# Editing a minibinder against a Deferribacter STAS/SEC14 domain-containing protein

Target sequence: MDRLQVISHKGKTIIYLDFSKATPMEFYQLIEEGKKVISSLQKGSVYTLVNVTDLMGGKEQQLALKDFAEHNKPFVKVGAVVGVTGWRKAVYSLILRLTGRKNLKLCNTLEEAKDWLATQ

Starting binder, 94 residues: NNISEEELDKKTDYFTFELFFIAGDEPENVEITVTEESKEDAREIVDSYSDEKVKIIIEILKRAAEAIEPYMPIVAKILRVVVKLLEEELKKKQ

Co-folded model of the target and the binder:
Amino acid sequence: MDRLQVISHKGKTIIYLDFSKATPMEFYQLIEEGKKVISSLQKGSVYTLVNVTDLMGGKEQQLALKDFAEHNKPFVKVGAVVGVTGWRKAVYSLILRLTGRKNLKLCNTLEEAKDWLATQ
Amino acid sequence: NNISEEELDKKTDYFTFELFFIAGDEPENVEITVTEESKEDAREIVDSYSDEKVKIIIEILKRAAEAIEPYMPIVAKILRVVVKLLEEELKKKQ
């Protein structure tokens, strides 16, 4: 599945998850593969990069994303998200600041995300 | 700005869907702290868009908070704090 890639960038191993424009089947397949790969790694060590460009879904997919985030939490050290733009990006960033969450950043491009992750 | 109820619902659904991705691993005991940096973020949003657009954003956030309350109640509280910050900055601008 090309939607999940293990990439190396400036000495960091990053788990790339491409949800962009995913159909429901592709979405659930990527969720399952992502869970397997992430839980195979050392707790607190995982760098993730998630692309959500034009990702749409209903309530079932919303709940699956919540479950996915909860599953990954013990393993993820730091994450970056691309594909969120405009006022939504600013609002989500404010939400993250209000929670004190410092290990997740919304980035404008894949290269920005990879570079930021490499500094973490 | 004449936004239909149907368009508001669509925008709210899309925002809500992304929110489950961004904040789905909600911490159990989050203390919500409003800092000067948080107020600056809110001011930047208000200054980046027309007053009419900011009012639409606020309405979307209010609706999203109601929609997510059964699933992510702490995030719903955070959304309401964001609404308050945006409303305060919008009031200063007017």

The target is a STAS/SEC14 domain-containing protein from Deferribacter, possibly a single domain of it. The site is largely hydrophobic, with basic residues around it. The binder's first helix lies between the target's Leu55–Lys66 stretch and the target helix carrying Trp87, Arg88 and Tyr92. The following binder loop meets target Lys73 and Arg101, and the other binder helices mainly cover target Trp87 through Thr99.

All structures here are models, and every effect on binding is a computed estimate untested by experiment. Each mutant is built on the best design so far, called the parent. Edited positions always belong to the binder.

## Mutant 1

Computationally, the binder carrying Thr16→Ser, Leu19→His, Asp25→Asn and Val82→Lys binds far less favorably than the parent. Asp25 forms a salt bridge with target Arg101, which neutral Asn cannot keep. Lys82 gives up valine's hydrophobic contact with target Leu94 and turns to Leu98. The whole binder shifts, so blame is hard to assign. The starting design remains the parent.

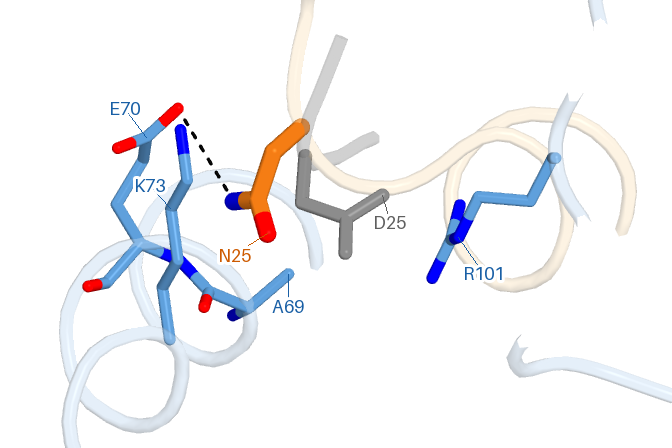
Asp25→Asn near target Ala69, Glu70, Lys73 and Arg101, with the old side chain gray, the new one orange and target residues blue. Each close-up shows one of several predicted models, with close polar atoms joined by dashes; the text goes by what most predictions agree on, which may be fewer bonds.

## Mutant 2

The Phe20→Tyr, Ile45→Leu mutant may well bind as tightly as the parent. Tyr20 keeps a ring against target Gln62 and Lys66, where an added hydroxyl seems tolerable. Leu45 retains target Ala90 but lets go of Val91. Neither edit is carried forward.

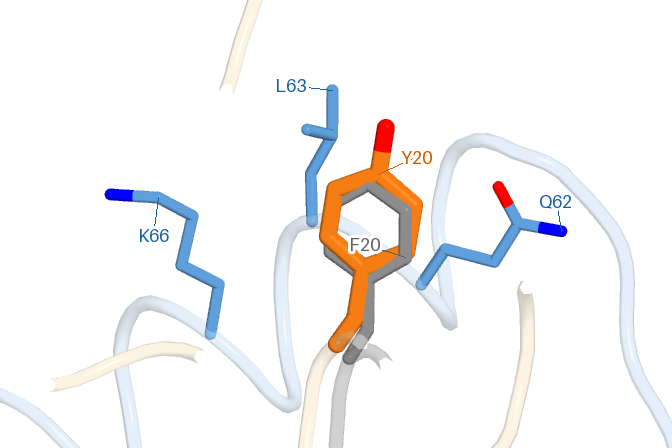
Phe20→Tyr beside target Gln62, Leu63 and Lys66.

## Mutant 3

What Phe20→Met and Gly24→Asp do to predicted binding is weaken it. Met20 reaches target Gln62 but no longer Lys66, suggesting that a flexible chain covers this surface less well than a ring. Asp24 pairs with target Arg101, but binder Asp25 loses that same salt bridge, so the pairing merely moves. The parent stays.

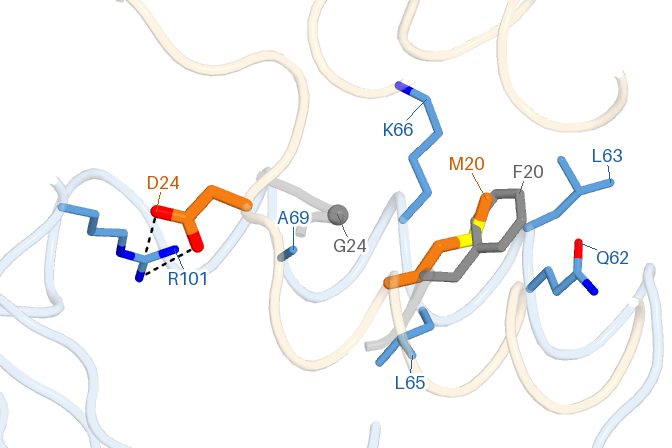
Phe20→Met and Gly24→Asp near target Gln62, Lys66 and Arg101.

## Mutant 4

Glu18→Tyr and Phe21→Met on the binder: modeled binding is flat against the parent. Tyr18 trades the salt bridge to target Arg88 for contact with Val52 and a hydrogen bond to the Leu55 backbone. Met21 stays in the target's hydrophobic pocket, keeping Val52 and Leu65 and adding Val81, but losing Phe19, Val50 and Leu55. Gains and losses may cancel. The edits are not kept.

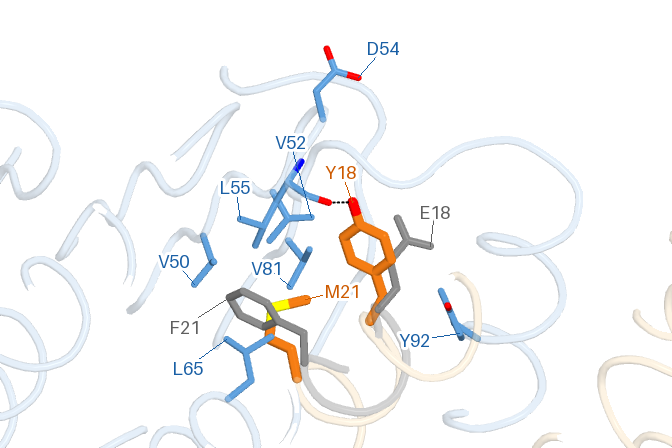
Phe21→Met and Glu18→Tyr among target Val50, Val52, Leu55, Leu65 and Tyr92.

## Mutant 5

The predicted binding call for Tyr14→Glu, Phe20→Leu, Ile22→Leu and Val34→Pro is a large loss. Glu14 abandons the ring's packing against target Met56 and Arg88, and Leu20 finds no lasting contact. Leu22 newly reaches target Leu106, while position 34 remains peripheral. Removing two aromatic faces from the first helix is a plausible cause. The parent is unchanged.

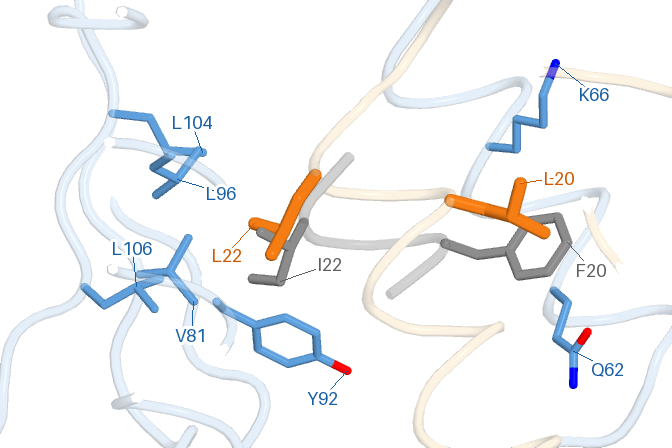
Ile22→Leu and Phe20→Leu with target Gln62, Lys66, Tyr92 and Leu106.

## Mutant 6

In the model, the binder carrying Phe15→Tyr, Phe21→Tyr, Asp25→Glu and Asp41→Glu compares unfavorably with the parent. Tyr15 loses target Val91 and Tyr92, and Tyr21 loses target Phe19 and Leu55. Hydroxyls may be unwelcome in such nonpolar surroundings. Glu25 moves its salt bridge from target Arg101 to Lys73, while Glu41 preserves the one to Arg97. All are dropped.

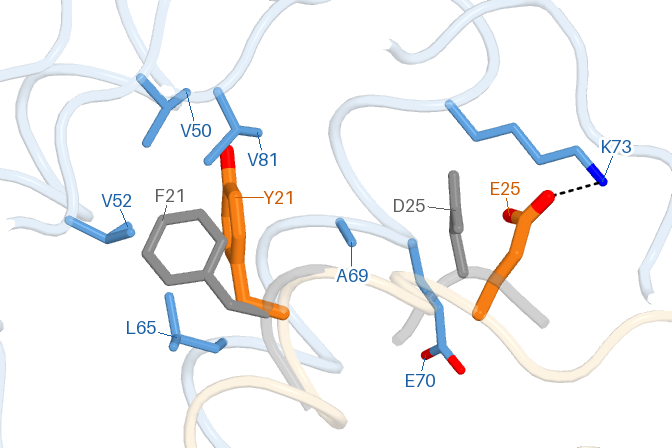
Phe21→Tyr and Asp25→Glu near target Val50, Val52, Leu65 and Lys73.

## Mutant 7

The Leu79→Trp, Val82→Ile mutant may well bind much less tightly than the parent. Trp79 still rests on target Ile95, and Ile82 extends from target Leu94 to Val91, Ile95 and Leu98. Those contacts alone do not explain the result. Extra bulk may unsettle the binder, since its Val81 leaves target Leu98 and its Asp25 loosens. The parent holds.

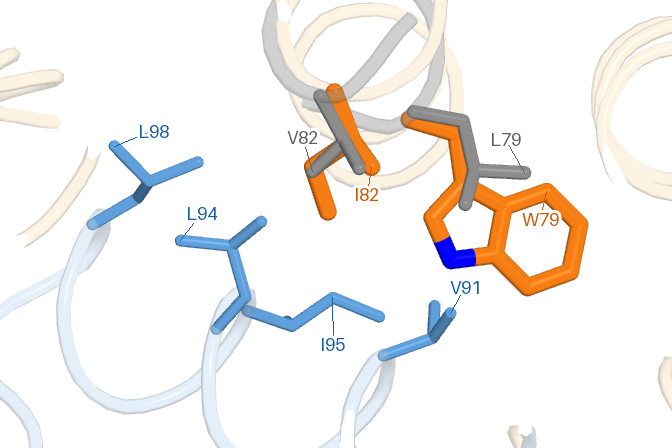
Val82→Ile and Leu79→Trp against target Val91, Leu94, Ile95 and Leu98.

## Mutant 8

Phe17→Gln and Ala42→Phe are predicted to weaken binding greatly. Phe17 fills a pocket lined by target Leu55, Met56, Gly57, Gln61, Gln62 and Leu65, whereas polar Gln17 touches only Gln62 and Leu63. Phe42 adds bulk against target Ala90, Val91 and Leu94. Either the vacated pocket or the new ring could cause the accompanying shift in the binder's position. Neither edit survives.

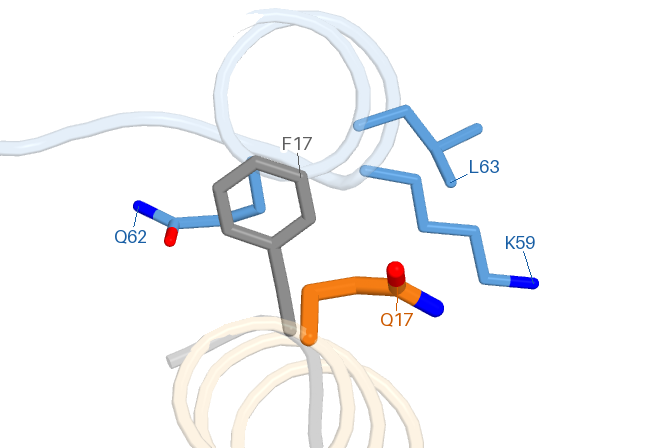
Phe17→Gln near target Lys59, Gln62 and Leu63, with the old binder laid onto the new pose.

## Mutant 9

Glu18→Trp, Phe20→Thr, Ile78→Leu and Val81→Leu on the binder: computed binding is down against the parent. Trp18 gains target Val52 and Leu55 but forfeits the Arg88 salt bridge, and binder Phe17 is parted from Leu55 and Met56, possibly through crowding. Small Thr20 falls out of contact. Both leucines keep target Leu98, though Leu78 loses Ile95. The parent stays.

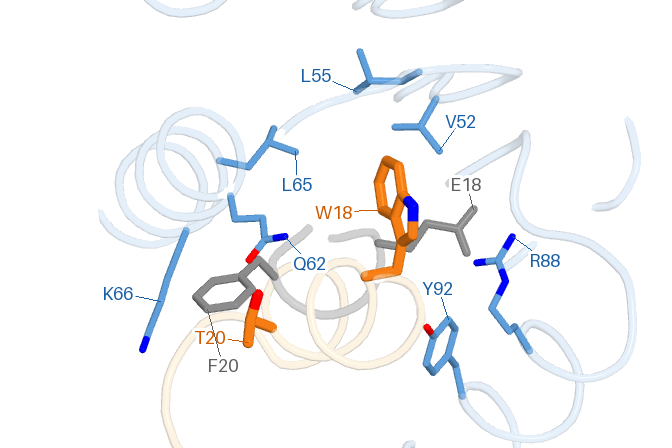
Glu18→Trp and Phe20→Thr with target Val52, Leu55, Gln62, Lys66 and Arg88.

## Mutant 10

The modeled binding call for Glu18→Gln, Leu19→His, Glu37→Leu and Met72→Ile is a large loss. Neutralizing positions 18 and 37 removes salt bridges to target Arg88 and Arg97, and Ile72 slips off target Lys66. His19 keeps target Tyr92 and adds Ile95. Leaving both arginines with less compensating charge may contribute. Nothing is carried forward.

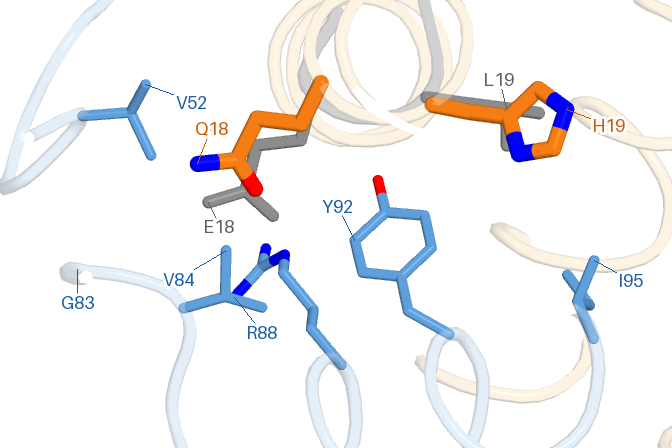
Glu18→Gln and Leu19→His near target Arg88, Tyr92 and Ile95.

## Mutant 11

Computationally, the binder carrying Lys10→Tyr and Phe17→Met binds more favorably than the parent. Lys10 has no stable partner, whereas Tyr10 lies against target Met56. Met17 keeps all of phenylalanine's contacts and also reaches target Phe27, perhaps because a flexible hydrophobic chain can thread further into the pocket. The edits cannot be credited separately, and this mutant becomes the parent.

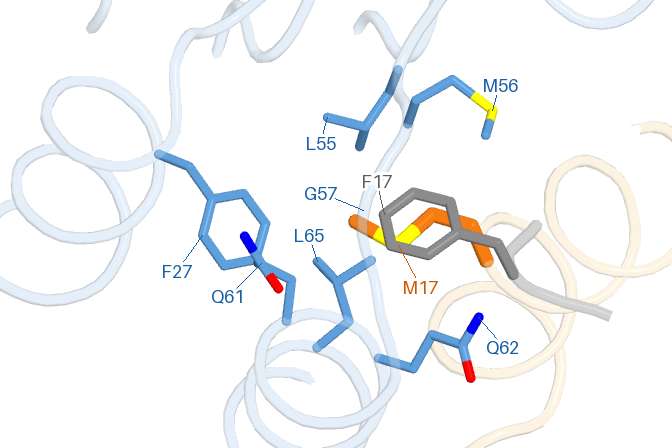
Phe17→Met among target Phe27, Leu55, Met56, Gln62 and Leu65.

## Mutant 12

The Phe15→Leu, Leu19→Phe, Ile22→Arg, Ile45→Ala mutant may well bind far less tightly than the new parent. The binder repositions: residue 15 leaves target Trp87 and Tyr92 for the Phe27 pocket, and residue 19 moves to target Val50, Leu65 and Phe68. Arg22 pairs with target Glu70 but sits near the like-charged Lys66. Ala45 hardly reaches target Ala90. The original side chains probably help set the binder's register, and they stay.

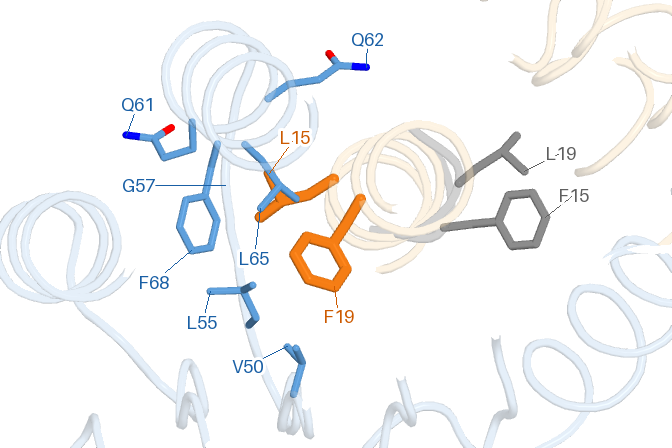
Phe15→Leu and Leu19→Phe near target Val50, Leu55, Leu65 and Phe68, with the old binder laid onto the new pose.

## Mutant 13

What Asp13→Phe, Lys53→Ser, Leu61→Gln and Tyr71→Met do to modeled binding is weaken it. Phe13 gains target Gly57, Gly58 and Gln62, but binder Met17 loses target Met56. Polar Gln61 only grazes target Val91, Ser53 drops a faint contact with Trp87, and Met71 keeps Leu63 without Lys59. These scattered losses may outweigh the new ring. The parent stands.

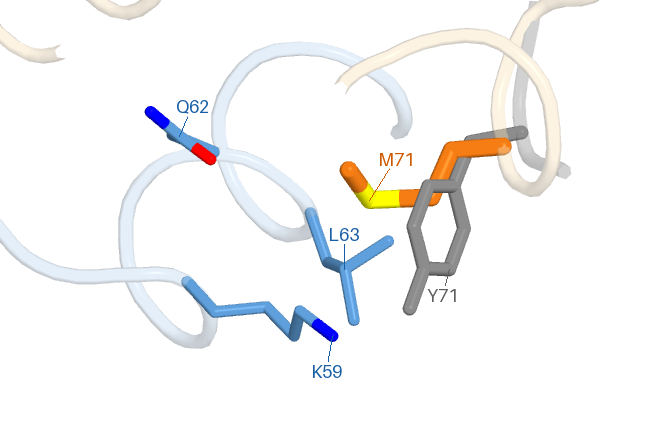
Tyr71→Met beside target Lys59, Gln62 and Leu63.

## Mutant 14

Glu26→Asn and Ile78→Tyr on the binder: predicted binding is down against the parent. In this parent, Glu26 rests on target Thr99 and pairs with Arg101, and Asn largely gives up both. Tyr78 retains target Leu98 and Thr99 but loses Ile95. A bulky, partly polar ring may suit this aliphatic patch poorly, though neither edit is isolated. Both are dropped.

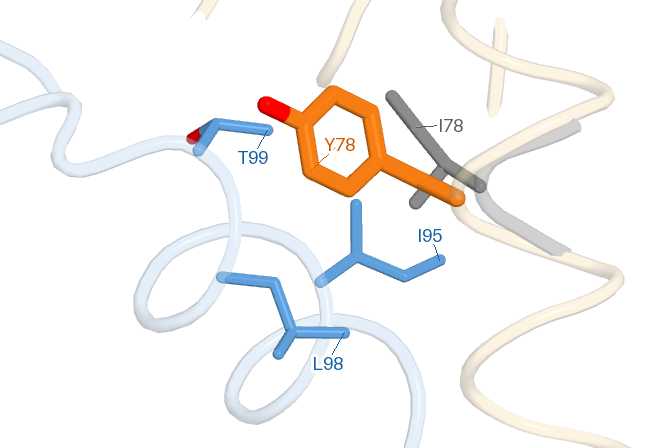
Ile78→Tyr against target Ile95, Leu98 and Thr99.

## Mutant 15

The computed binding call for Tyr14→Asp, Glu18→Ser, Ile22→Met and Asp25→Asn is a loss. Asp14 pairs with target Arg88 in place of Glu18, but surrenders tyrosine's contacts with Asp54 and Met56. Met22 spreads onto target Leu96, Leu104 and Leu106. Binder positions 25 and 26 both lose their salt bridges to target Arg101. The added packing apparently cannot offset all this, and the parent stays.

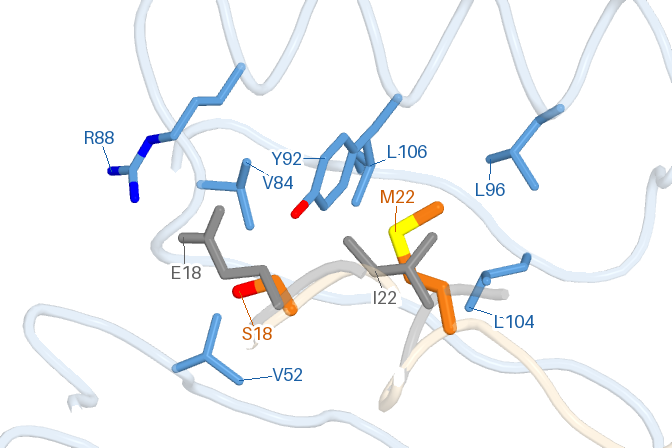
Ile22→Met and Glu18→Ser with target Arg88, Tyr92, Leu96, Leu104 and Leu106.

## Mutant 16

In the model, the binder carrying Tyr14→Met, Glu26→Lys, Lys53→Thr and Val81→Phe compares very unfavorably with the parent. Lys26 puts positive charge next to target Arg101, turning attraction into likely repulsion. Met14 keeps target Met56 but loses Asp54 and Arg88. Thr53 has no stable contact, and the larger Phe81 still meets only target Leu98. None is kept.

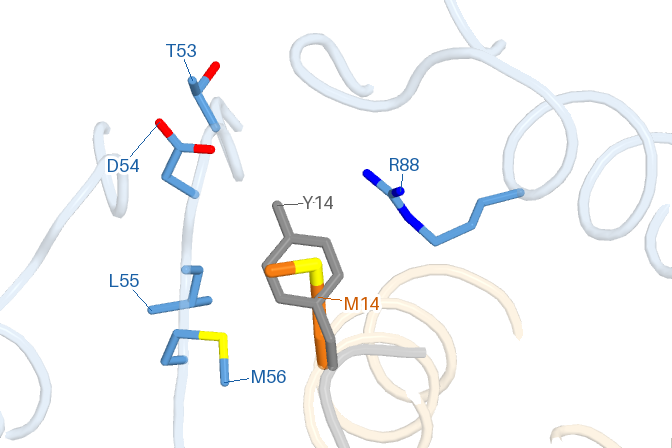
Tyr14→Met near target Asp54, Met56 and Arg88.

## Mutant 17

The Tyr14→His, Gly24→Ser mutant may well bind as tightly as the parent. His14 keeps only target Met56, and Ser24 settles against target Lys66. Met14 makes the same contact as His14, so the previous mutant's predicted loss may stem from its other edits, or a ring may help here. The parent is retained.

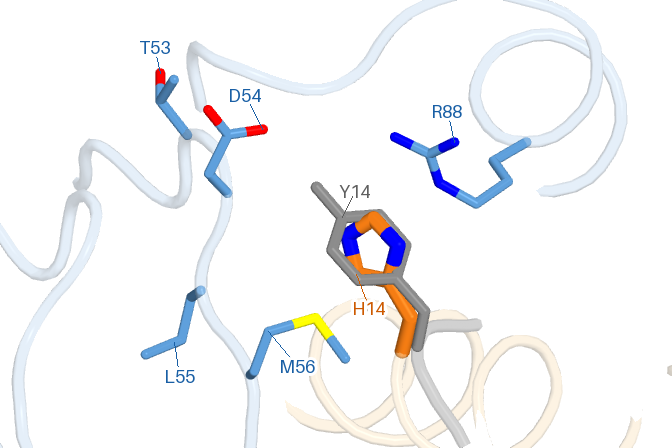
Tyr14→His near target Asp54, Met56 and Arg88.

## Mutant 18

Ile22→Met, Glu26→Gly, Ile57→Tyr and Ala67→Gly leave predicted binding about as it is. Met22 adds target Val81, Leu104 and Leu106 and a backbone hydrogen bond to Arg101. Gly26 loses all stable contact, so the Glu26 salt bridge is either dispensable or compensated. Tyr57 still lies on target Trp87, and position 67 remains marginal. The edits are set aside.

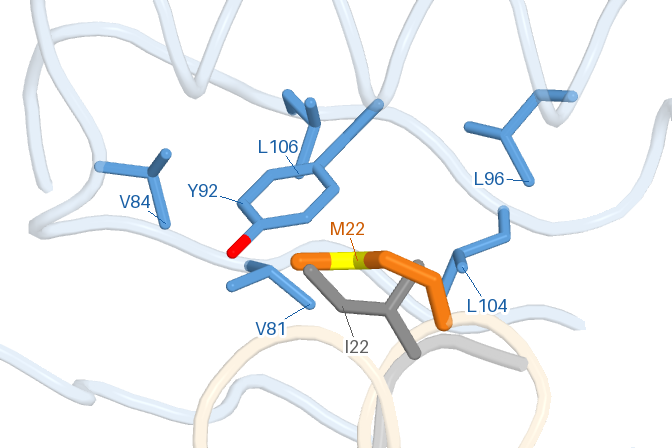
Ile22→Met among target Val81, Tyr92, Leu104 and Leu106.

## Mutant 19

Phe20→Trp, Ile22→Val, Glu26→Leu and Ile78→Leu on the binder: predicted binding is up against the parent. Trp20 keeps target Gln62 and Lys66 and exchanges Leu63 for Leu65, consistent with this surface preferring a broad ring. Val22 adds target Leu96 and a backbone hydrogen bond to Arg101. Leu26 keeps target Thr99 without the salt bridge, while binder Asp25 still pairs with Arg101. Leu78 loses target Ile95, as it does in mutant 9. No edit can take sole credit, and all are carried forward.

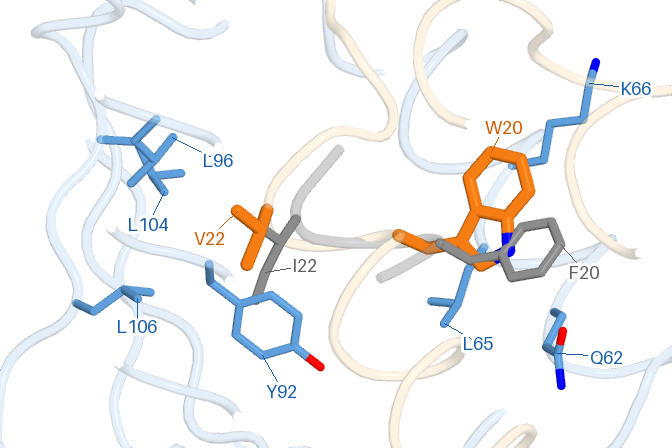
Ile22→Val and Phe20→Trp with target Gln62, Leu65, Lys66, Tyr92 and Leu96.

## The final design

Mutant 19 is the best design overall, combining its own edits with Lys10→Tyr and Phe17→Met. It is predicted to bind far better than the starting design, and its interface is modeled with confidence.

Final sequence: NNISEEELDYKTDYFTMELWFVAGDLPENVEITVTEESKEDAREIVDSYSDEKVKIIIEILKRAAEAIEPYMPIVAKLLRVVVKLLEEELKKKQ

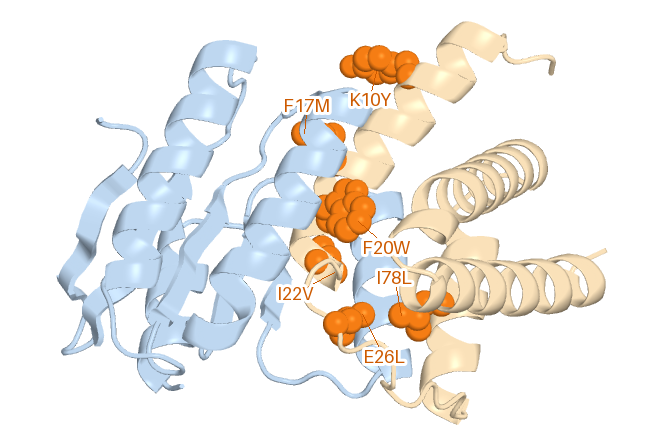
The whole final complex, with the target pale blue, the binder pale orange and side chains that differ from the start as orange spheres.

## What this target wants

The predictions favor a hydrophobic first helix as the core of the interface. Binder position 17 suits methionine in the pocket reaching target Phe27, and position 20 suits an aromatic ring across target Gln62 and Lys66. Phe21 fills the pocket around target Val50 and Leu65, while Phe15 and Leu19 hold target Tyr92. Tyrosines at 10 and 14 cover target Met56, and a modest aliphatic residue at 22 meets target Tyr92 and Leu96.

Around this core, the models favor acids facing the target's arginines: binder Asp25 at Arg101, Asp41 at Arg97 and, less strictly, Glu18 at Arg88. Position 26 need not be charged. Binder positions 45, 61, 78, 81 and 82 suit moderate aliphatic side chains along target Ala90 through Thr99.

The predictions disfavor a polar residue at 17, a nonaromatic one at 20, replacing Phe15, Leu19 or Asp25, added bulk at 79 and 82, and positive charge near target Lys66 or Arg101. Because every edit comes with others, these preferences are inferences from combinations.